The binder covers a patch of CheD, a probable bacterial chemoreceptor glutamine deamidase, made of several loops and the short helices beside them. Exposed backbone and polar side chains lie next to greasy leucine, isoleucine and phenylalanine groups. Every structure here, and every gain, loss or tie, is a computed estimate rather than a measurement.

Target sequence: MPIFIGVGEFGVSNRIGEVLKTMALGSCIAVIALAPQKGVAGLLHIQLPESSINPGLAADKPGMFADTGIPLLLQLLQQAGCSQKELTIKLAGAAQILDPNNTFSIGKRNYLATKKFLWANRLFPKPEDVGGNFSRTVVLTVGQEKVLLSCPSRGEWVF

Starting binder, a 65-residue minibinder: MKEKYRKMIEYLERMLEEGELPEDIEGALIYLISLAEKDKVTDEEFERSLREIKRAYEEYKRRNQ

Predicted complex (target, then binder):
């Protein structure tokens, strides 16, 4: 049974074979942290780029924002025994589905903020599957390097 | 901020708290409210943005009926 990582949620697992899953990402971005040689993986589901947008929500659910959620994910990974050097970071999501006239650019803002705070921690995502105008469901399995993405109109693929 | 603008924000915040909104609709509303509270949108931009959010939500509902 998968562990579902909803909006503003995050988790780390050290159970090899355990599945972590988002629901369909639109403009939200998933931060995927993999340490297969340690048997550890983590997943963070960011909805908005910065906590100043809504400080009350940030206090209640800091994983909703890149600036507050990324440090918390990294803290859990460190507590699970992972050094930064052992992590492969992947990004998925940050699409533009809601905003056809590009009024909000939330996906783009989430992507740039996520990259900014990862770079501030000297983490450089590889690979990235971001942007476009379609949804992505993320499925990762602890102990594996490949991450499954799916979209109803596009099927399944790995990155 | 104008008084009607403040009442609109309070109404939207209550909708969010009662929330069964899809995550992209929720995120757009939270962001729009933030821009309005910081006087970073004109009344015209706010109204246009709200219409776009409502249109996207109605499309979501049709798709998921």
């Amino acid at each position: 049974m998968p562990i579902f990582i909803g909006v503003g949620e995050f988790g780390v697992s050290n159970r090899i074979g355990e599945v972590l899953k988002t629901m369909a990402l639109g403009s939200c971005i998933a931060v995927i942290a993999l340490a297969p040689q340690k048997g550890v993986a983590g997943l963070l589901h960011i909805q908005l780029p910065e906590s100043s947008i809504n400080p009350g929500l940030a206090a209640d659910k800091p994983g909703m924002f890149a600036d507050t959620g990324i440090p918390l994910l990294l803290q859990l990974l460190q507590q699970a025994g992972c050094s930064q050097k052992e992590l492969t970071i992947k990004l998925a999501g940050a699409a533009q589905i809601l905003d056809p006239n590009n009024t909000f650019s939330i996906g783009k803002r989430n992507y740039l903020a996520t990259k900014k705070f990862l770079w501030a921690n000297r983490l450089f995502p590889k690979p990235e599957d971001v942007g476009g105008n379609f949804s992505r469901t993320v499925v990762l399995t602890v102990g594996q390097e490949k991450v499954l993405l799916s979209c109803p109109s596009r099927g399944e693929w790995v990155f | 901020m104008k008084e009607k603008y403040r009442k609109m924000i309070e109404y939207l915040e209550r909708m969010l708290e009662e929330g069964e909104l899809p995550e992209d609709i929720e995120g757009a509303l939270i962001y729009l409210i933030s821009l309005a509270e910081k006087d970073k949108v004109t009344d015209e931009e706010f109204e246009r943005s709200l219409r776009e959010i409502k249109r996207a939500y109605e499309e979501y509902k049709r798709r998921n009926q």

Binder helix 2 makes most of the contacts, helped by helix 3. Each variant is compared with the baseline, the best design up to that point.

## Variant 1: positions 27 and 30

Swapping Gly27 to Asn and Ile30 to Leu in helix 2 gives a large predicted loss, with no reliable pose. In the baseline, Gly27 grazes target Gln47, Leu48 and Ile106, and Ile30 rests on target Leu48 and Leu57. Asparagine may crowd the space over the glycine, but neither swap is isolated.

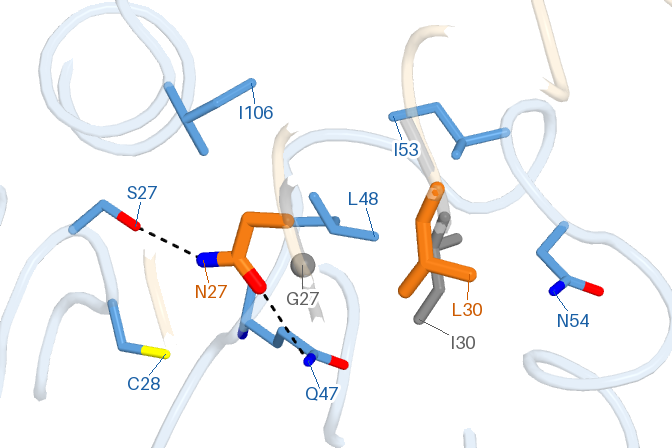
Gly27 to Asn and Ile30 to Leu near target Gln47, Leu48 and Ile106, with old side chains gray, new ones orange and target residues blue. Only one of the repeated predictions is pictured each time, with dashes for its possible hydrogen bonds; the description keeps to bonds found in a majority of the models.

## Variant 2: position 23

Glu23 to Asp, in helix 2, is a predicted loss. Glutamate lies against target Val7 and Cys28 and hydrogen-bonds to His45. Aspartate keeps Val7 and a backbone bond to Gln47 but misses the other partners, perhaps because it holds the same charge on a shorter arm.

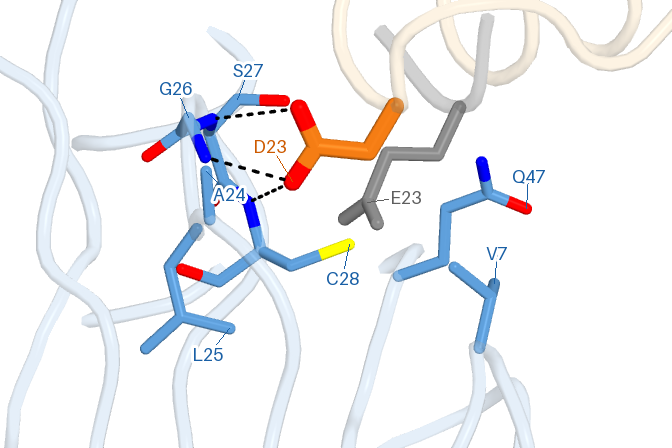
Glu23 to Asp beside target Val7, Cys28 and Gln47.

## Variant 3: positions 23, 26 and 28

Glu23 to His, Glu26 to Leu and Ala28 to Thr together bring a large predicted loss. The model cannot place this binder confidently. Leucine cannot make the side-chain hydrogen bond that Glu26 offers target Gln47, though the other helix 2 swaps may matter as much.

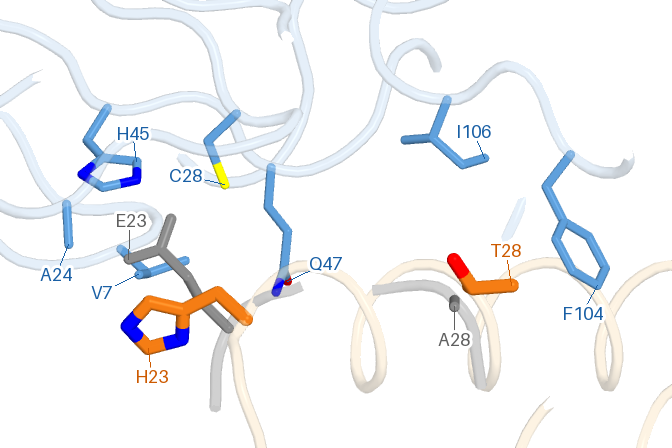
Glu23 to His and Ala28 to Thr with target His45, Gln47 and Phe104.

## Variant 4: position 24

With Asp24 to Glu in helix 2, the prediction is about unchanged. Aspartate hydrogen-bonds to target Ser27 and its backbone, while the longer glutamate reaches the backbone of Ile97 and Leu98 instead. Binder Tyr31 and Leu32 lose contact with target Phe104. The trade appears even, and Asp24 stays.

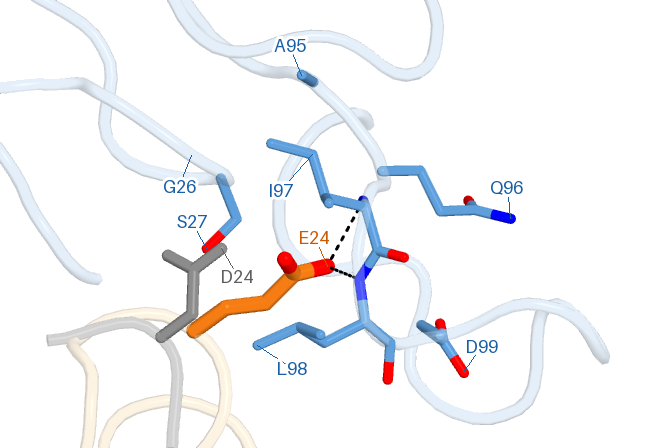
Asp24 to Glu among target Ser27, Ile97 and Leu98.

## Variant 5: position 38

A predicted loss follows from Lys38 to Arg in helix 2. Lysine hydrogen-bonds to the backbone of target Ser52, which arginine only brushes. The charge is the same, so the fit of the tip probably matters.

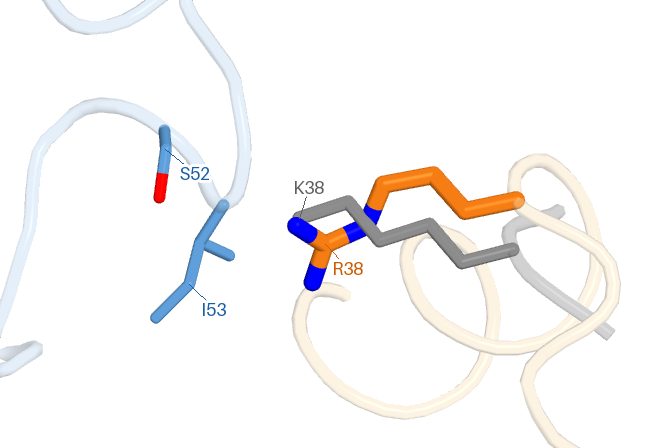
Lys38 to Arg next to target Ser52 and Ile53.

## Variant 6: positions 27 and 38

Pairing Gly27 to Met with Lys38 to Tyr produces a large predicted loss. No dependable pose emerges. Methionine adds bulk close to target Gln47 and Leu48, and tyrosine removes the amine that bonds to Ser52. Either could be responsible.

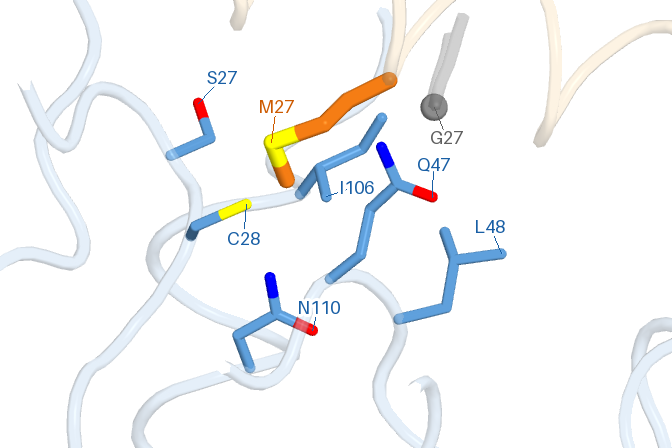
Gly27 to Met near target Gln47, Leu48 and Ile106.

## Variant 7: positions 28, 30 and 31

Ala28 to Leu, Ile30 to Asp and Tyr31 to Asp amount to a large predicted loss, leaving the pose uncertain. Ile30 and Tyr31 of helix 2 cover hydrophobic target residues, including Leu48, Phe104 and Ile106. Burying carboxylates there is likely costly.

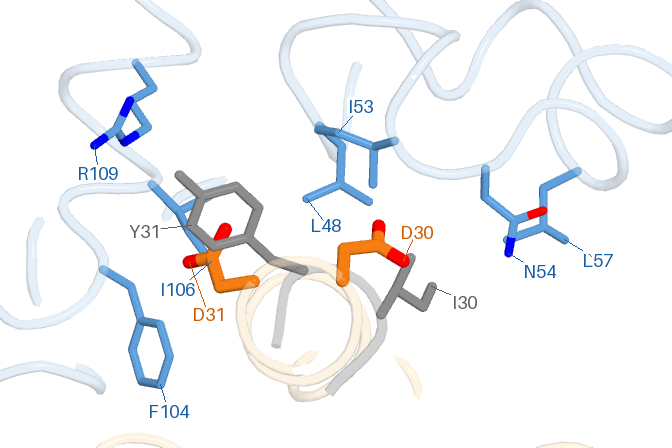
Ile30 to Asp and Tyr31 to Asp, laid onto the baseline pose, with target Leu48, Phe104 and Ile106.

## Variant 8: positions 24 and 30

For Asp24 to Met with Ile30 to Leu, the result is a large predicted loss. The binder has no convincing placement. Methionine cannot replace aspartate's hydrogen bonds to target Ser27, which makes it a likelier cause than the conservative leucine swap.

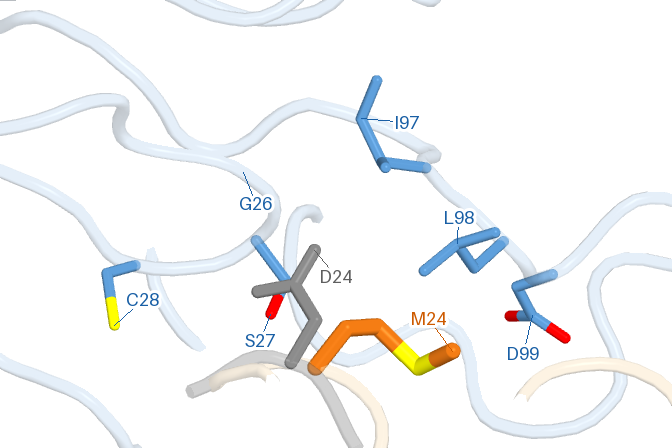
Asp24 to Met beside target Gly26, Ser27 and Ile97.

## Variant 9: positions 27 and 56

Gly27 to Ala, plus Ala56 to Arg in helix 3, makes little predicted difference. The new methyl group settles against target Gln47 and Leu48, and Arg56 touches Leu98 as alanine does. Helix 3 meanwhile loses contacts with target Thr103 and Phe104. A small side chain evidently fits at position 27, but neither swap is kept.

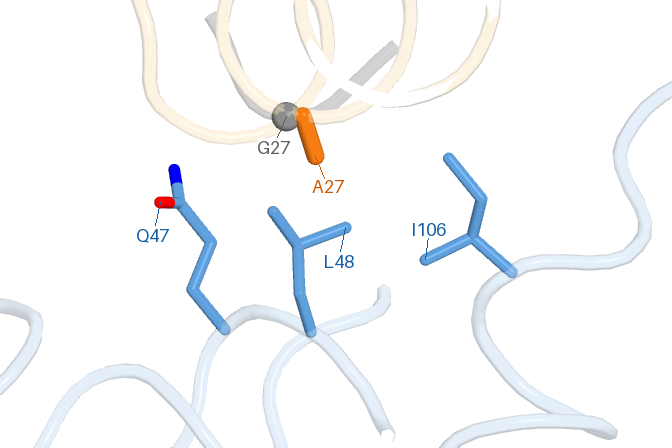
Gly27 to Ala with target Gln47, Leu48 and Ile106.

## Variant 10: positions 23, 26 and 28

Combining Glu23 to Ala, Glu26 to Gly and Ala28 to Asp leads to a large predicted loss and no trustworthy pose. The side chains that bond to target His45 and Gln47 are gone, glycine may loosen helix 2, and a charge arrives near Phe104. These effects cannot be separated.

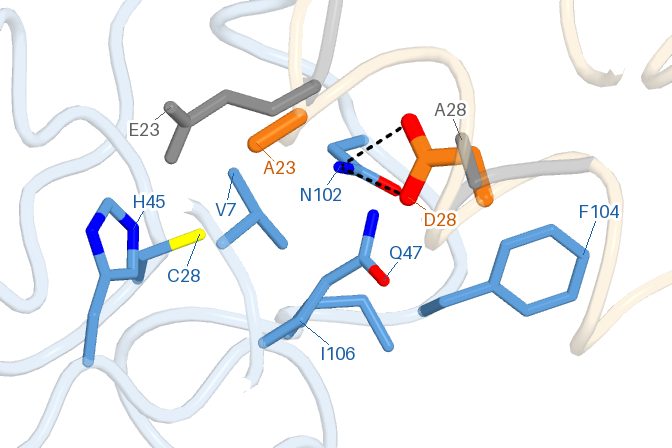
Glu23 to Ala and Ala28 to Asp near target His45, Gln47 and Phe104.

## Variant 11: positions 23 and 26

Glu23 to Asn with Glu26 to Gln comes out level in the prediction. Gln26 preserves the hydrogen bond to target Gln47, so that bond needs no charge. Asn23 gives up Cys28 and His45 just as aspartate does, suggesting that those missing contacts do not fully explain variant 2. The baseline stands.

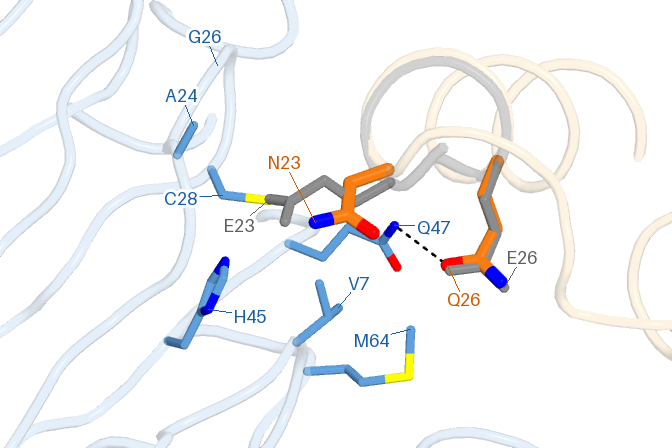
Glu23 to Asn and Glu26 to Gln around target Val7, His45 and Gln47.

## Variant 12: positions 23, 25 and 38

Glu23 to Met, Ile25 to Val and Lys38 to Ile add up to a predicted loss. The new methionine lies against target Val7, Met23 and His45 but no longer hydrogen-bonds to the histidine. Binder Val25 still touches target Leu98, while Ile38 has no lasting partner. Losing the Ser52 bond may contribute, as in variant 5.

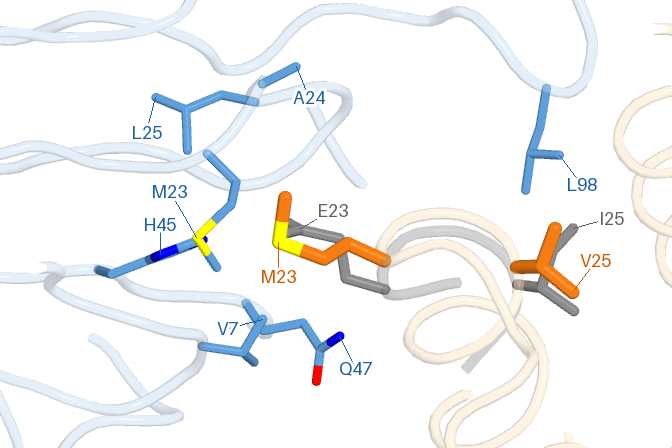
Glu23 to Met and Ile25 to Val with target Val7, His45 and Leu98.

## Variant 13: position 31

On its own, Tyr31 to Arg causes a large predicted loss, and the pose becomes unreliable. Tyrosine nestles among target Ile53, Phe104, Ile106 and Arg109 and hydrogen-bonds to that arginine. The swap probably suffers both from removing the ring and from bringing positive charges together.

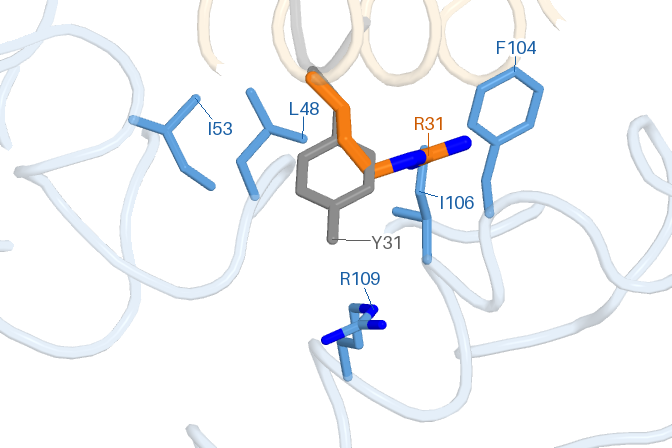
Tyr31 to Arg, laid onto the baseline pose, among target Phe104, Ile106 and Arg109.

## Variant 14: position 11

Tyr11 to Ile, in helix 1, yields a predicted gain and becomes the baseline. Neither residue steadily touches the target, and binder Tyr31 and Ser49 lose some packing on target Arg109 and Phe104, respectively. The contacts do not explain the gain, which might arise within the binder's own fold.

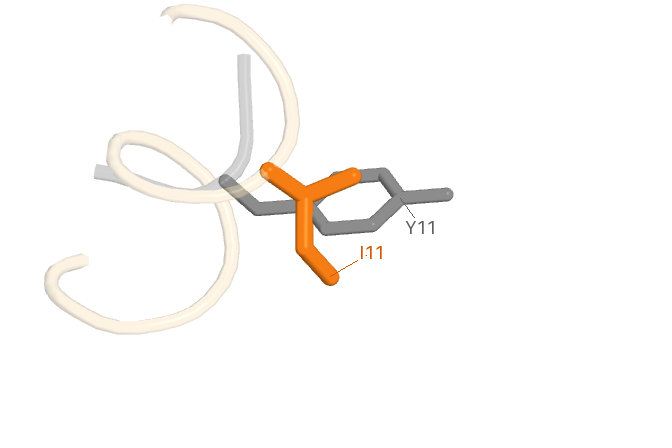
Tyr11 to Ile, with no target residue close enough to draw.

## Variant 15: positions 28 and 30

Ala28 to Tyr with Ile30 to Leu is a predicted gain, and both are carried forward. In this baseline, Ala28 touches only target Phe104. Tyrosine extends to Asp99 and Ile106 too, and hydrogen-bonds to the backbone of Ile97. Leu30 keeps isoleucine's partners, target Leu48 and Leu57. The ring is the likelier source of the gain, although it is not tested alone.

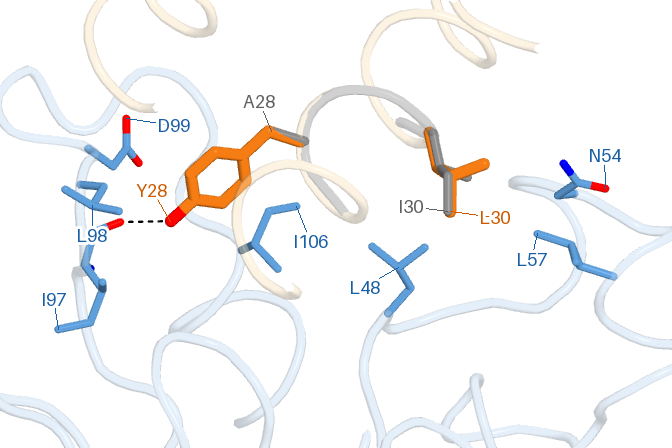
Ala28 to Tyr and Ile30 to Leu with target Leu48, Leu57, Ile97 and Ile106.

## Variant 16: positions 24 and 52

Asp24 to Tyr, together with Glu52 to Phe in helix 3, results in a large predicted loss. No pose is well supported. Phenylalanine removes a like-charge pairing with target Asp99, but also a hydrogen bond to Thr103. Tyrosine puts a bulky ring where aspartate bonds to target Ser27.

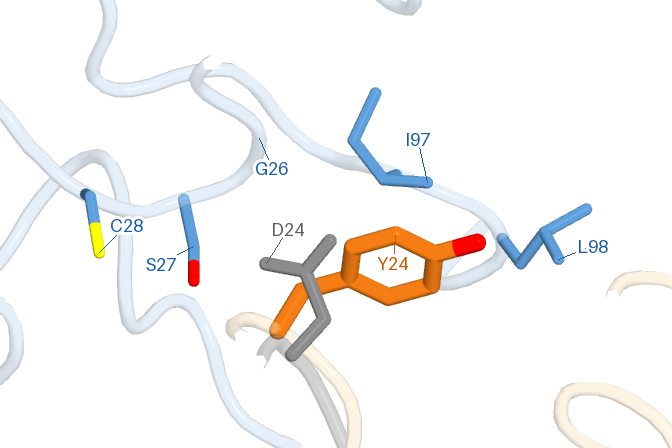
Asp24 to Tyr beside target Gly26, Ser27 and Ile97.

## Variant 17: positions 16, 23 and 41

A predicted gain comes with Leu16 to Ile, Glu23 to Ser and Val41 to Ala, so all three join the baseline. Position 16 in helix 1 and position 41 in a loop make no steady target contact. By now Glu23 only touches target Val7 and bonds through backbone to Gln47, and serine keeps just that bond. The contacts leave the gain unexplained.

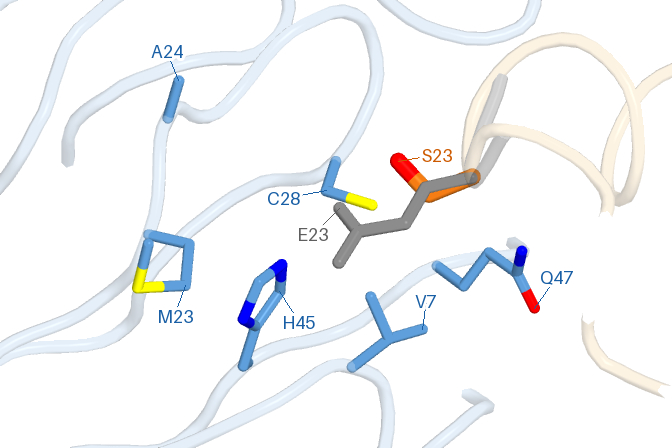
Glu23 to Ser near target Val7, His45 and Gln47.

## Variant 18: positions 24 and 63

Asp24 to Met and Arg63 to Ala give a large predicted loss. Methionine lies against target Gly26 and Ile97, but the hydrogen bonds to Ser27 disappear. Arg63, in helix 3, only skims target Leu98, so position 24 is the stronger suspect, consistent with variants 8 and 16.

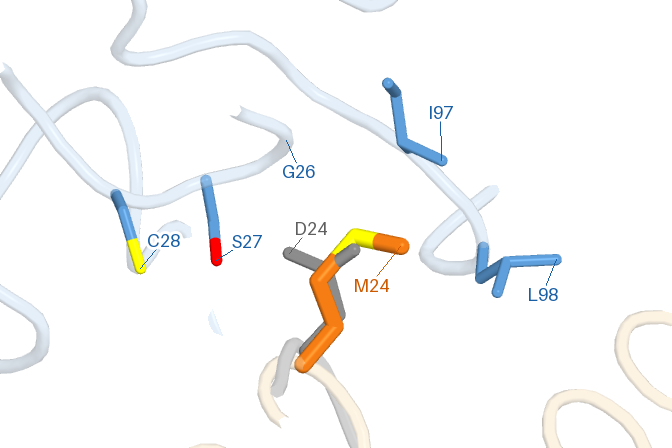
Asp24 to Met with target Gly26, Ser27 and Ile97.

## Variant 19: positions 23 and 26

Ser23 to Thr with Glu26 to Tyr registers as a predicted loss. Threonine keeps the backbone bond and adds packing on target Val7 and Gln47. Tyrosine hardly reaches Gln47, and the missing hydrogen bond at position 26 may outweigh that packing.

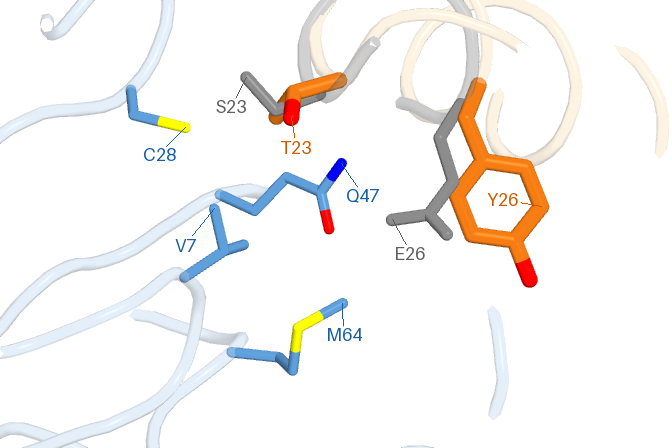
Ser23 to Thr and Glu26 to Tyr near target Val7, Gln47 and Met64.

## What the target favors

The best design is variant 17, a large predicted gain over the start, with a confidently modelled interface. It carries Tyr11 to Ile, Leu16 to Ile, Glu23 to Ser, Ala28 to Tyr, Ile30 to Leu and Val41 to Ala.

Final sequence: MKEKYRKMIEILERMIEEGELPSDIEGYLLYLISLAEKDKATDEEFERSLREIKRAYEEYKRRNQ

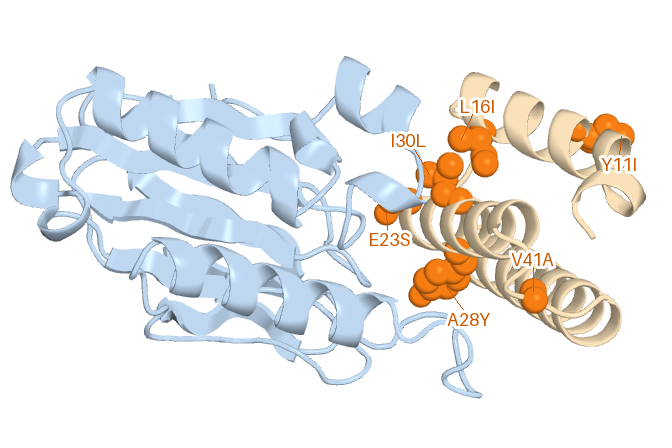
The final complex, with the target pale blue, the binder pale orange and side chains that differ from the start as orange spheres.

The predictions favor a helix 2 with hydrophobic and aromatic groups in the middle. Binder Tyr28 meets target Phe104 and Ile106 and bonds to the Ile97 backbone, Tyr31 meets Ile106 and Arg109, and leucine or isoleucine at position 30 covers Leu48. Helix 3 adds packing on target Leu98 and Phe104.

Polar groups are favored on either side: an acid at binder position 24 for the loop backbone around target Ser27 or Ile97, glutamate or glutamine at 26 for Gln47, and lysine at 38 for the Ser52 backbone. Position 23 can be as small as serine, since its bond to Gln47 is a backbone one.

The clearest thing to avoid is arginine at binder position 31. Variants with several swaps also argue, less directly, against acids at 28, 30 and 31, methionine or tyrosine at 24, and anything larger than alanine at 27.